# A minibinder against the chemotaxis protein CheW

CheW is a bacterial adaptor protein that couples chemoreceptors to the kinase CheA. The site considered here is made mostly of β-strands, with neighbouring loops and a little helix, and it mixes hydrophobic and charged side chains.

Target sequence: MSNQLQLQMKDFVQVVSFKLHEEEYAIEITKAKEIILVEGVTRVPQMPDFIEGIINLRGNVIPVIDLRKRFGLPVSALDEQSRIVVTRMESKIIGLIVDSVSQVMKVPKSQIQEPPETIAGLAGEYLLGIGRVEERMILLLDTEKILKSNEEIVLNSCSQPQQKESGNE

Starting binder, 86 residues: QEEEEEIDEEELERDFELFLEAAKEEGLKVDRKELRAAFYIFNYNLLEMELDDEEAEEYLVEKMGRYLGNKEKVRKAMKKYLRRLQ

Structure prediction before any mutation:
Amino acid sequence: MSNQLQLQMKDFVQVVSFKLHEEEYAIEITKAKEIILVEGVTRVPQMPDFIEGIINLRGNVIPVIDLRKRFGLPVSALDEQSRIVVTRMESKIIGLIVDSVSQVMKVPKSQIQEPPETIAGLAGEYLLGIGRVEERMILLLDTEKILKSNEEIVLNSCSQPQQKESGNE
Amino acid sequence: QEEEEEIDEEELERDFELFLEAAKEEGLKVDRKELRAAFYIFNYNLLEMELDDEEAEEYLVEKMGRYLGNKEKVRKAMKKYLRRLQ
């Protein structure tokens, strides 16, 4: 059974799925670095609402994004199921707050479709596609689309250690 | 193309099941689906690292220990799991 999947030479995308509000989203597992509890998030002034703050992960300061706010979804209080999915982008590492982590699964590439224009909320802009697995709809995120170029500039100031200005000018 | 140098998913799933059982025996509070996701993520990331066996074991103990909130029990579970693999 699983040997036959190996012989398909990567005709599938393996993903980590998670919940945002009432929908199931996913990212490619190769984009996930780890899953951590939502703790130690430090609010940084003058950041967009969807940037929750920063965390210190083994000496690396990374920004944490609340995907519910990013996508214009209802935002409920974080609870014990809430997680940060530490995610790599081409240019940086970011944390994604999710309502809960669901599972790892394979999505055949043939079952990934373009998102219809009527996908609820703003999430459609951020999708690679929509996969259908076992009667469930999985909204597959493109991690590179989560941030726009100007938003990366804001995140660079958020991710940098406090830099000493020259007080001796 | 027969075999690739990626993770052998049958082996990874067997390894996960052995670790899950060892974790339960050590009294770790685990949700099966979420633990599986964490286990897969950490093992996929190990493929990108150039760690020897001892370093890889310690990496997994650190990551799973932080995630599960008890490094000591995770270390014991990891050692049980490794003995069962041979």
């Amino acid at each position: 059974m699983s040997n036959q999947l190996q012989l398909q030479m990567k005709d599938f995308v393996q993903v980590v799925s998670f919940k945002l509000h009432e929908e199931e989203y996913a990212i490619e597992i190769t984009k996930a670095k780890e899953i951590i509890l939502v703790e130690g998030v430090t609010r940084v002034p003058q950041m967009p609402d969807f940037i929750e703050g920063i965390i210190n992960l083994r000496g690396n300061v990374i920004p944490v994004i609340d995907l519910r706010k990013r996508f214009g979804l209802p935002v409920s209080a974080l609870d014990e199921q809430s997680r940060i999915v530490v995610t790599r982008m081409e240019s940086k590492i970011i944390g994604l707050i999710v309502d809960s982590v669901s599972q790892v699964m394979k999505v055949p590439k043939s079952q990934i479709q373009e998102p219809p224009e009527t996908i609820a909320g703003l999430a459609g802009e951020y999708l690679l596609g929509i996969g259908r697995v076992e009667e469930r709809m999985i909204l597959l995120l493109d991690t590179e689309k989560i941030l726009k170029s100007n938003e990366e500039i804001v995140l660079n100031s958020c991710s940098q250690p406090q830099q000493k200005e020259s007080g001796n000018e | 193309q027969e075999e690739e140098e990626e993770i052998d998913e049958e082996e990874l799933e067997r390894d996960f099941e052995l670790f899950l059982e060892a974790a339960k025996e050590e009294g770790l509070k685990v949700d099966r689906k979420e633990l599986r996701a964490a286990f897969y993520i950490f093992n996929y990331n190990l493929l990108e690292m150039e760690l020897d066996d001892e370093e890889a074991e310690e990496y997994l103990v650190e990551k799973m220990g932080r995630y599960l909130g008890n490094k000591e029990k995770v270390r014991k579970a990891m050692k049980k799991y490794l003995r069962r693999l041979q």

The binder lays its helix 2 across the site, with further contacts from helices 1 and 3. All structures and binding changes here come from computer prediction, and none is measured. Each trial is compared with the working design, the best one up to that point.

## Helix 2 against the target's strands

Trial 1 makes the substitution Ala37→Lys in helix 2, which presumably leaves the binder far inferior to the working design at binding CheW. The alanine only grazes the target's Ile35, Val101 and Val104. With lysine, no reliable complex is predicted, so there are no new contacts to inspect. A long, charged side chain probably finds neither room nor a partner among these hydrophobic residues, and alanine stays.

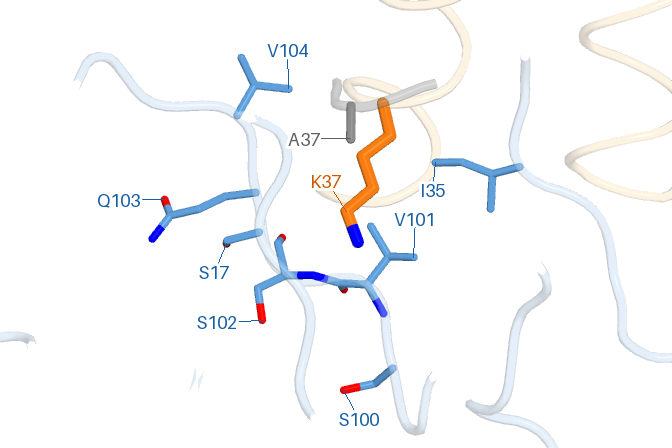
Ala37→Lys laid onto the earlier design's pose, with the old side chain in gray, the new one in orange and target residues, including Ile35, Val101 and Val104, in blue. These views use one predicted model apiece and draw its polar contacts as dashes; the text follows the consensus of the predictions, so the two can differ.

Trial 2, Tyr40→Ala in the same helix, gives a predicted loss of affinity. The tyrosine rests against the target's Ile29 and Val104, whereas alanine reaches only Val104. The binder's Asn45 also loses its hydrogen bond to the target's Arg88. The ring likely covers hydrophobic surface and steadies the helix in a way a methyl group cannot, and it is retained.

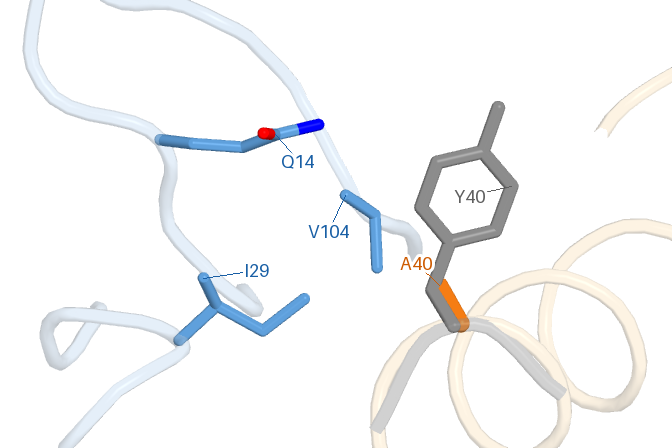
Tyr40→Ala, with the target's Gln14, Ile29 and Val104.

## Helix 3 and the charged residues at the rim

Trial 3 tests Arg66→Tyr in helix 3, and the predicted binding outlook is neutral. The arginine sits near a like charge, the target's Arg58. Tyrosine removes that pairing and leans on the target's Ile36, but the binder's Glu34 loses contact with the target's Val101. These effects may offset each other, and the working design is unchanged.

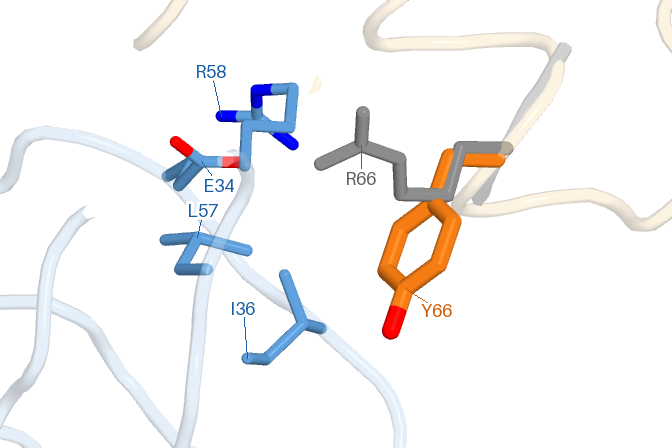
Arg66→Tyr, with the target's Glu34, Ile36, Leu57 and Arg58.

With Lys33→Glu/Lys63→His installed in trial 4, the design is expected to be a superior binder. Binder position 33, in helix 2, touches the target's Gln103 before and after. Lys63, in helix 3, forms a salt bridge with the target's Glu34 but also lies close to its Arg58. Histidine still lies against that glutamate, while giving up both the bridge and the like-charge pairing.

Relief of repulsion is a plausible explanation, as the site carries several basic residues. Neither substitution is tested alone, however, so the credit belongs to the pair. Both enter the working design.

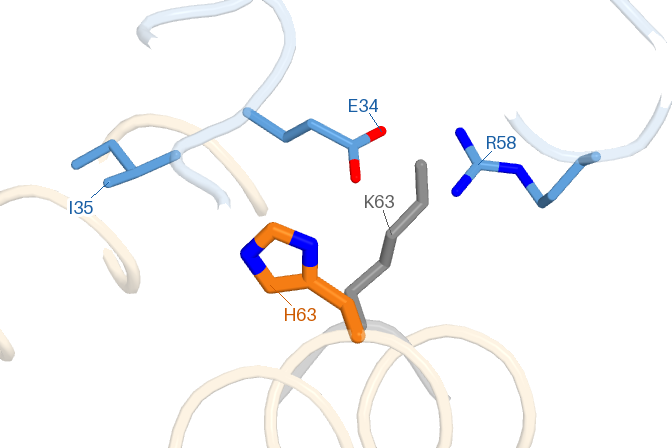
Lys63→His, with the target's Glu34, Ile35 and Arg58.

## The middle of helix 2 and the flanking contacts

In trial 5, Ile41→Leu reads as a probable loss in predicted affinity. The isoleucine, in helix 2, nestles among the target's Val16, Ile29, Ala32, Lys33 and Ile35. Leucine keeps most of these neighbours, losing Val16 and picking up the target's Glu34. That exchange does not clearly explain the drop. Shape may matter, since leucine branches one carbon farther from the backbone, and isoleucine is kept.

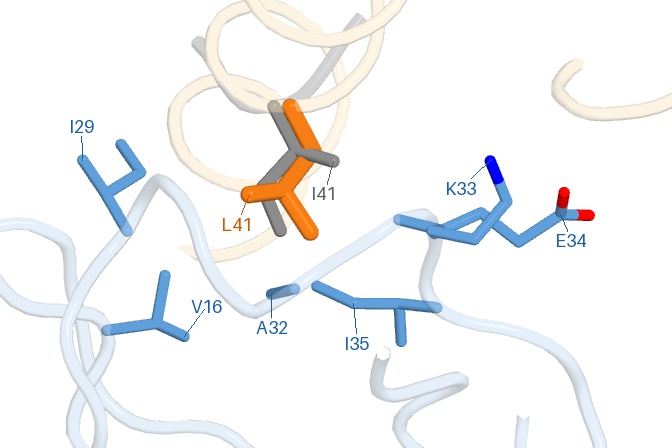
Ile41→Leu, with the target's Val16, Ile29, Ala32, Lys33, Glu34 and Ile35.

Trial 6 combines Glu9→Asn/Glu33→Gln, which is predicted to leave binding on par with the working design. The binder's Glu9, in helix 1, touches the target's Phe12 and forms a salt bridge with its Lys106. Asparagine merely rests against Lys106, while glutamine at binder position 33 keeps the contact with the target's Gln103. Neither negative charge appears essential, perhaps because water screens them. The pair is not adopted.

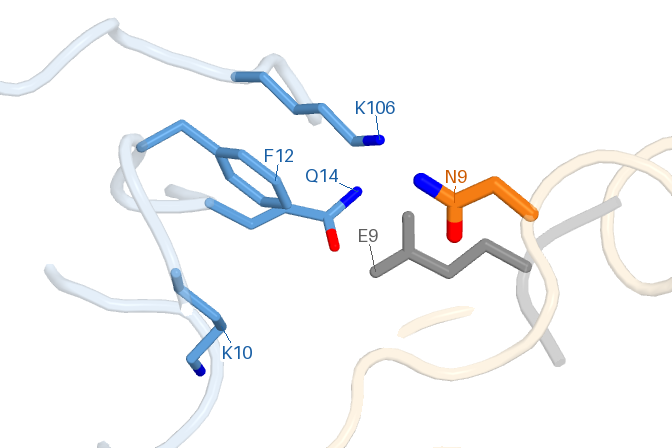
Glu9→Asn, with the target's Lys10, Phe12, Gln14 and Lys106.

Trial 7, Glu33→Asp on the binder, yields predicted parity in affinity. The shorter acid meets the target's Gln103 just as glutamate does. This contact seems undemanding about side-chain length, and glutamate remains.

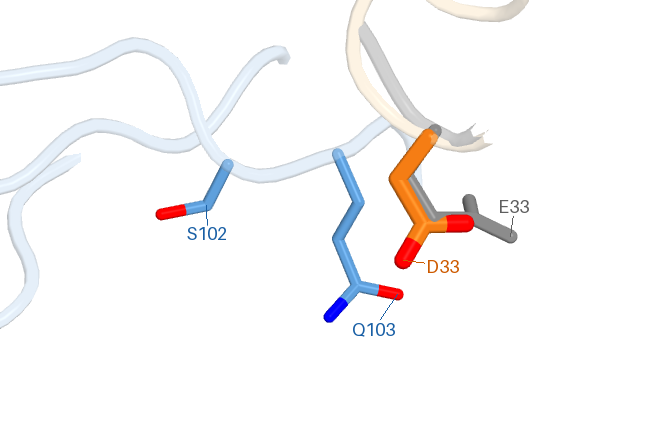
Binder Glu33→Asp, with the target's Ser102 and Gln103.

## Polar contacts along helix 2

Trial 8 makes the binder substitution Glu34→Ala, and the computed binding outlook is negative. The glutamate forms a salt bridge with the target's Arg83 and lies against its Val101. Alanine only brushes the target's Val101 and Ser102, and the binder's Asn45 slips away from the target's Lys33. Leaving Arg83 without its acidic partner is the likeliest cost, so the glutamate is retained.

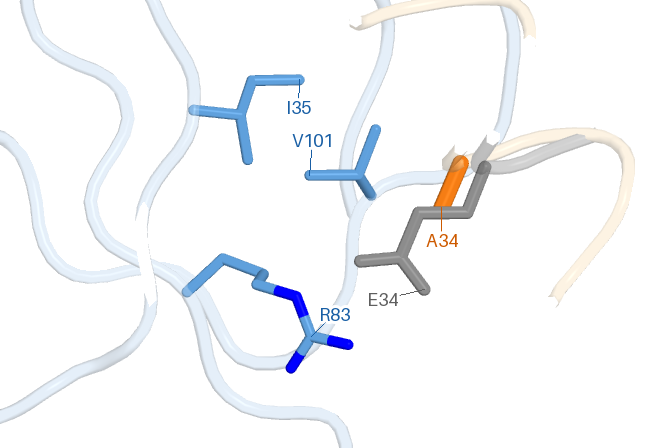
Binder Glu34→Ala, with the target's Ile35, Arg83 and Val101.

With Asn45→Ile in trial 9, the model points to an inferior binder. The asparagine donates hydrogen bonds to the target backbone at Ala32 and Lys33 and also bonds to the target's Arg88. Isoleucine keeps only the nonpolar contact with that lysine. A hydrocarbon side chain cannot satisfy backbone carbonyls, which probably explains the loss, and asparagine stays.

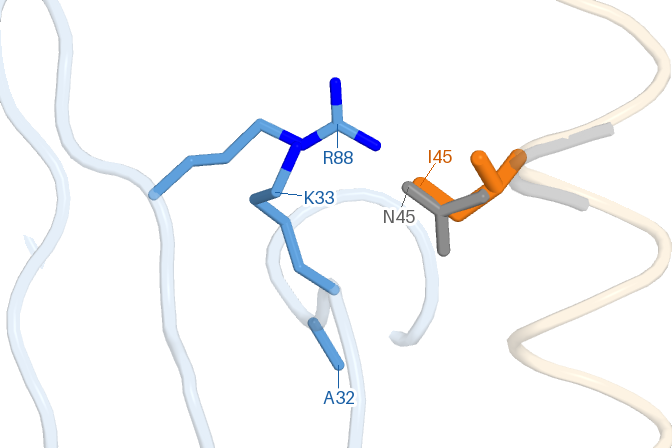
Asn45→Ile, with the target's Ala32, Lys33 and Arg88.

## Around the target's Ile35 and Lys106

Trial 10 pairs Ile41→Gln/Tyr67→Gln, and the prediction is a large loss in affinity. Beforehand, the binder's Ile41 sits in the patch around the target's Val16, Ile29 and Ile35, while Tyr67, in helix 3, skims the target's Ile35 and Arg83. The variant yields no dependable binding pose. Bringing polar amides to this largely hydrophobic surface may be the cause, though the share of each is unknown. Neither is kept.

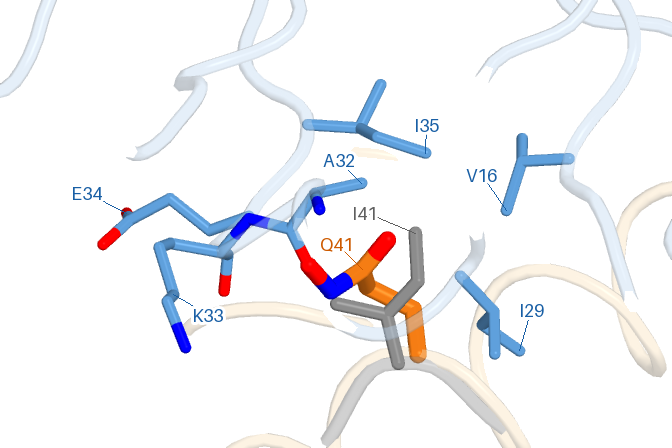
Ile41→Gln, with the target's Val16, Ile29, Ala32, Lys33, Glu34 and Ile35.

Trial 11, Glu9→Lys/Ile41→Thr, is predicted to make the binder far inferior to the working design. Again the complex cannot be placed with confidence. Lysine would put a positive charge where the binder's Glu9 pairs with the target's Lys106, and threonine would offer less hydrophobic bulk to the patch around the target's Ile29 and Ile35. Either or both could be responsible, and the pair is dropped.

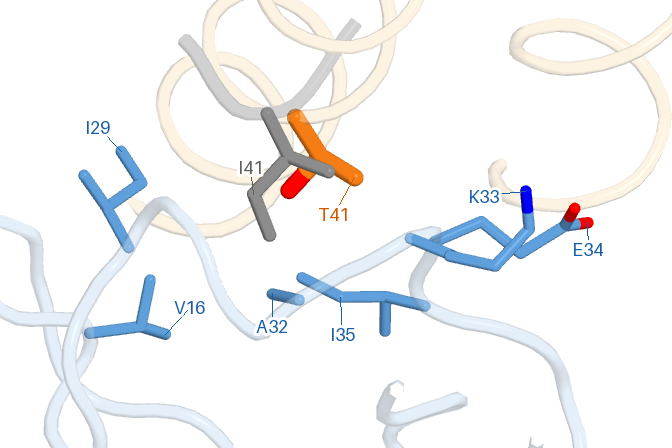
Ile41→Thr laid onto the earlier design's pose, with target residues including Val16, Ile29, Ala32 and Ile35.

Trial 12, Glu9→Asp, leaves predicted affinity about level. Aspartate preserves the salt bridge to the target's Lys106 but no longer reaches its Phe12. The contact with that ring seems to add little, and the working design keeps glutamate.

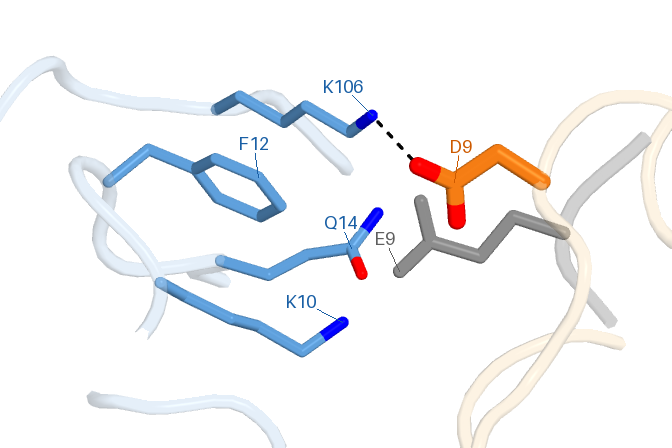
Glu9→Asp, with the target's Lys10, Phe12, Gln14 and Lys106.

For trial 13, Glu9→Thr, the modelled binding outlook is neutral. Threonine also leaves the target's Phe12, and it replaces the salt bridge with a hydrogen bond and close contact to the target's Lys106. An uncharged polar group apparently serves as well as an acid here. The substitution is not carried forward.

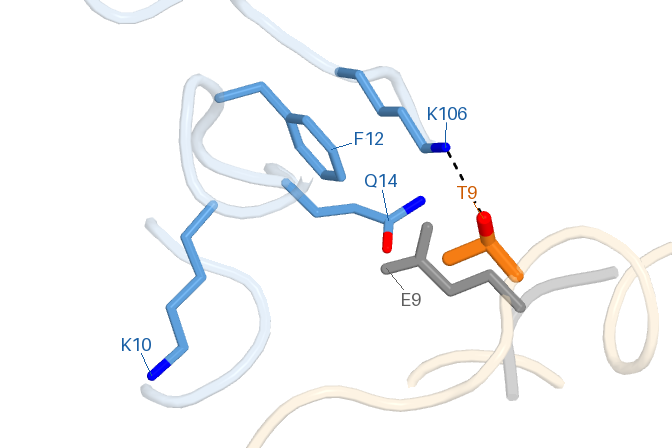
Glu9→Thr, with the target's Lys10, Phe12, Gln14 and Lys106.

With Tyr67→Leu in trial 14, the design is predicted to be a superior binder. Where tyrosine makes only glancing contact with the target's Ile35 and Arg83, leucine settles against Ile35. The neighbouring binder residue, Arg66, gains contact with the target's Ile36 and a backbone-to-backbone hydrogen bond with its Leu37.

In helix 2, the binder's Glu34 loses touch with the target's Val101, as does its Asn45 with the target's Lys33. The more compact leucine probably lets helix 3 seat more closely, outweighing those losses. Leu67 joins the working design.

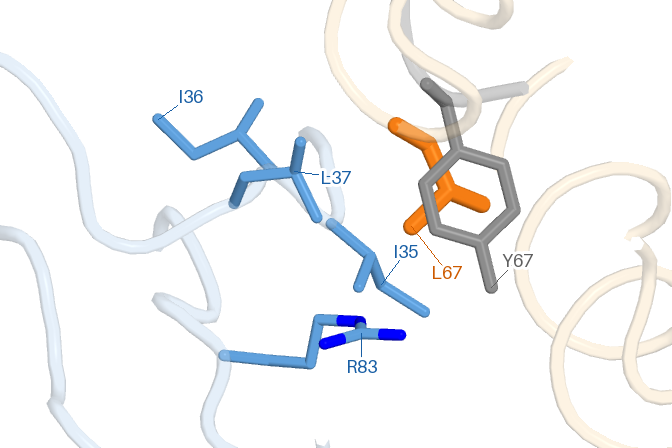
Tyr67→Leu, with the target's Ile35, Ile36, Leu37 and Arg83.

Trial 15 tries Glu9→Asn alone, and it probably makes no real difference to predicted affinity. The salt bridge with the target's Lys106 fades to a slight touch, and the backbone hydrogen bond between the binder's Arg66 and the target's Leu37 disappears. Neither interaction seems decisive by itself. Glutamate remains.

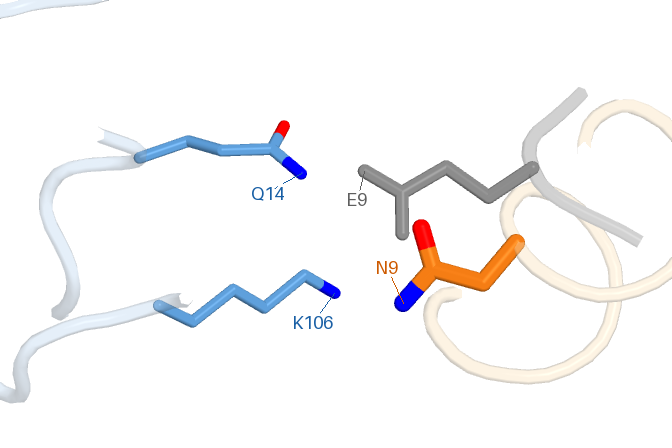
Glu9→Asn, with the target's Gln14 and Lys106.

Trial 16, Ile41→Thr alone, is expected to leave binding on par with the working design. Threonine keeps the target's Ala32 and Lys33 as neighbours but loses its Val16, Ile29 and Ile35, while the binder's Arg36 gains contact with the target's Val104. Threonine branches at the β-carbon as isoleucine does, which may be why it is tolerated where leucine is not.

This result casts suspicion on Lys9 in trial 11. That trial lacked Leu67, however, which might now be compensating for the threonine. Isoleucine is retained.

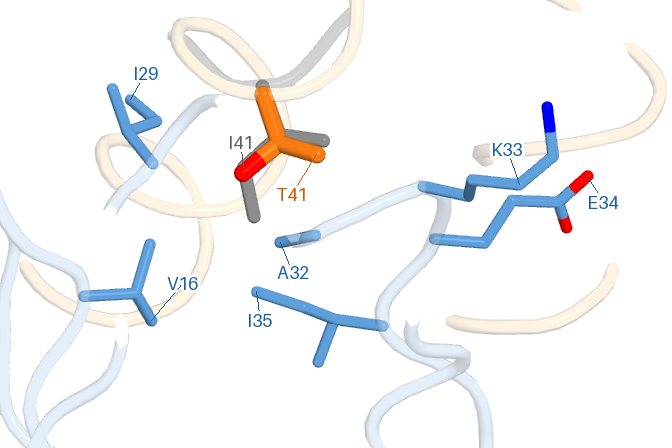
Ile41→Thr, with the target's Val16, Ile29, Ala32, Lys33, Glu34 and Ile35.

## The resulting interface

The best design overall is the one from trial 14, carrying Lys33→Glu/Lys63→His/Tyr67→Leu. It is predicted to bind far better than the starting binder, and its interface is modelled with confidence.

Final binder: QEEEEEIDEEELERDFELFLEAAKEEGLKVDREELRAAFYIFNYNLLEMELDDEEAEEYLVEHMGRLLGNKEKVRKAMKKYLRRLQ

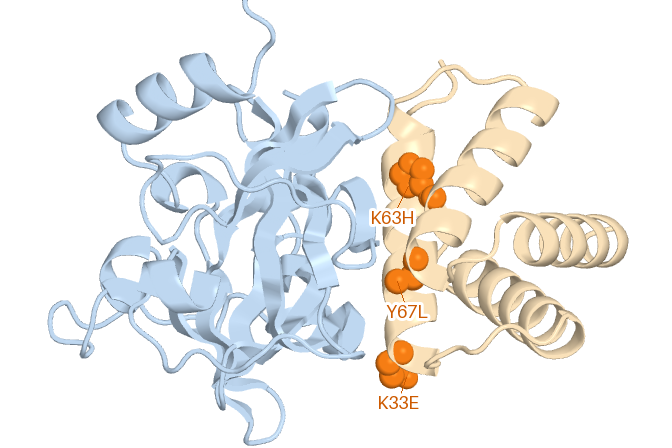
The whole final complex, with the target in pale blue, the binder in pale orange and the side chains that differ from the start as orange spheres.

## What CheW wants from a binder

The predictions favor an interface carried by helix 2. They prefer a small side chain at binder position 37, a large ring such as Tyr40 over the target's Val104, and a β-branched residue at 41, where isoleucine covers the hydrophobic patch and threonine is tolerated alongside Leu67. They also favor an acid at binder position 34 for the target's Arg83, and a hydrogen-bond donor such as Asn45 for the target backbone at Ala32.

In helix 3, the predictions favor leucine over tyrosine at 67, against the target's Ile35, and His63 together with Glu33 in helix 2 over the original lysines. Binder positions 9 and 33 accept several acidic or neutral polar residues, and 66 accepts arginine or tyrosine in the one comparison made.

The predictions argue against lysine at binder position 37, alanine at 34 or 40, leucine at 41 and isoleucine at 45. They also disfavor glutamine at 41 and 67 together, and lysine at 9 combined with threonine at 41.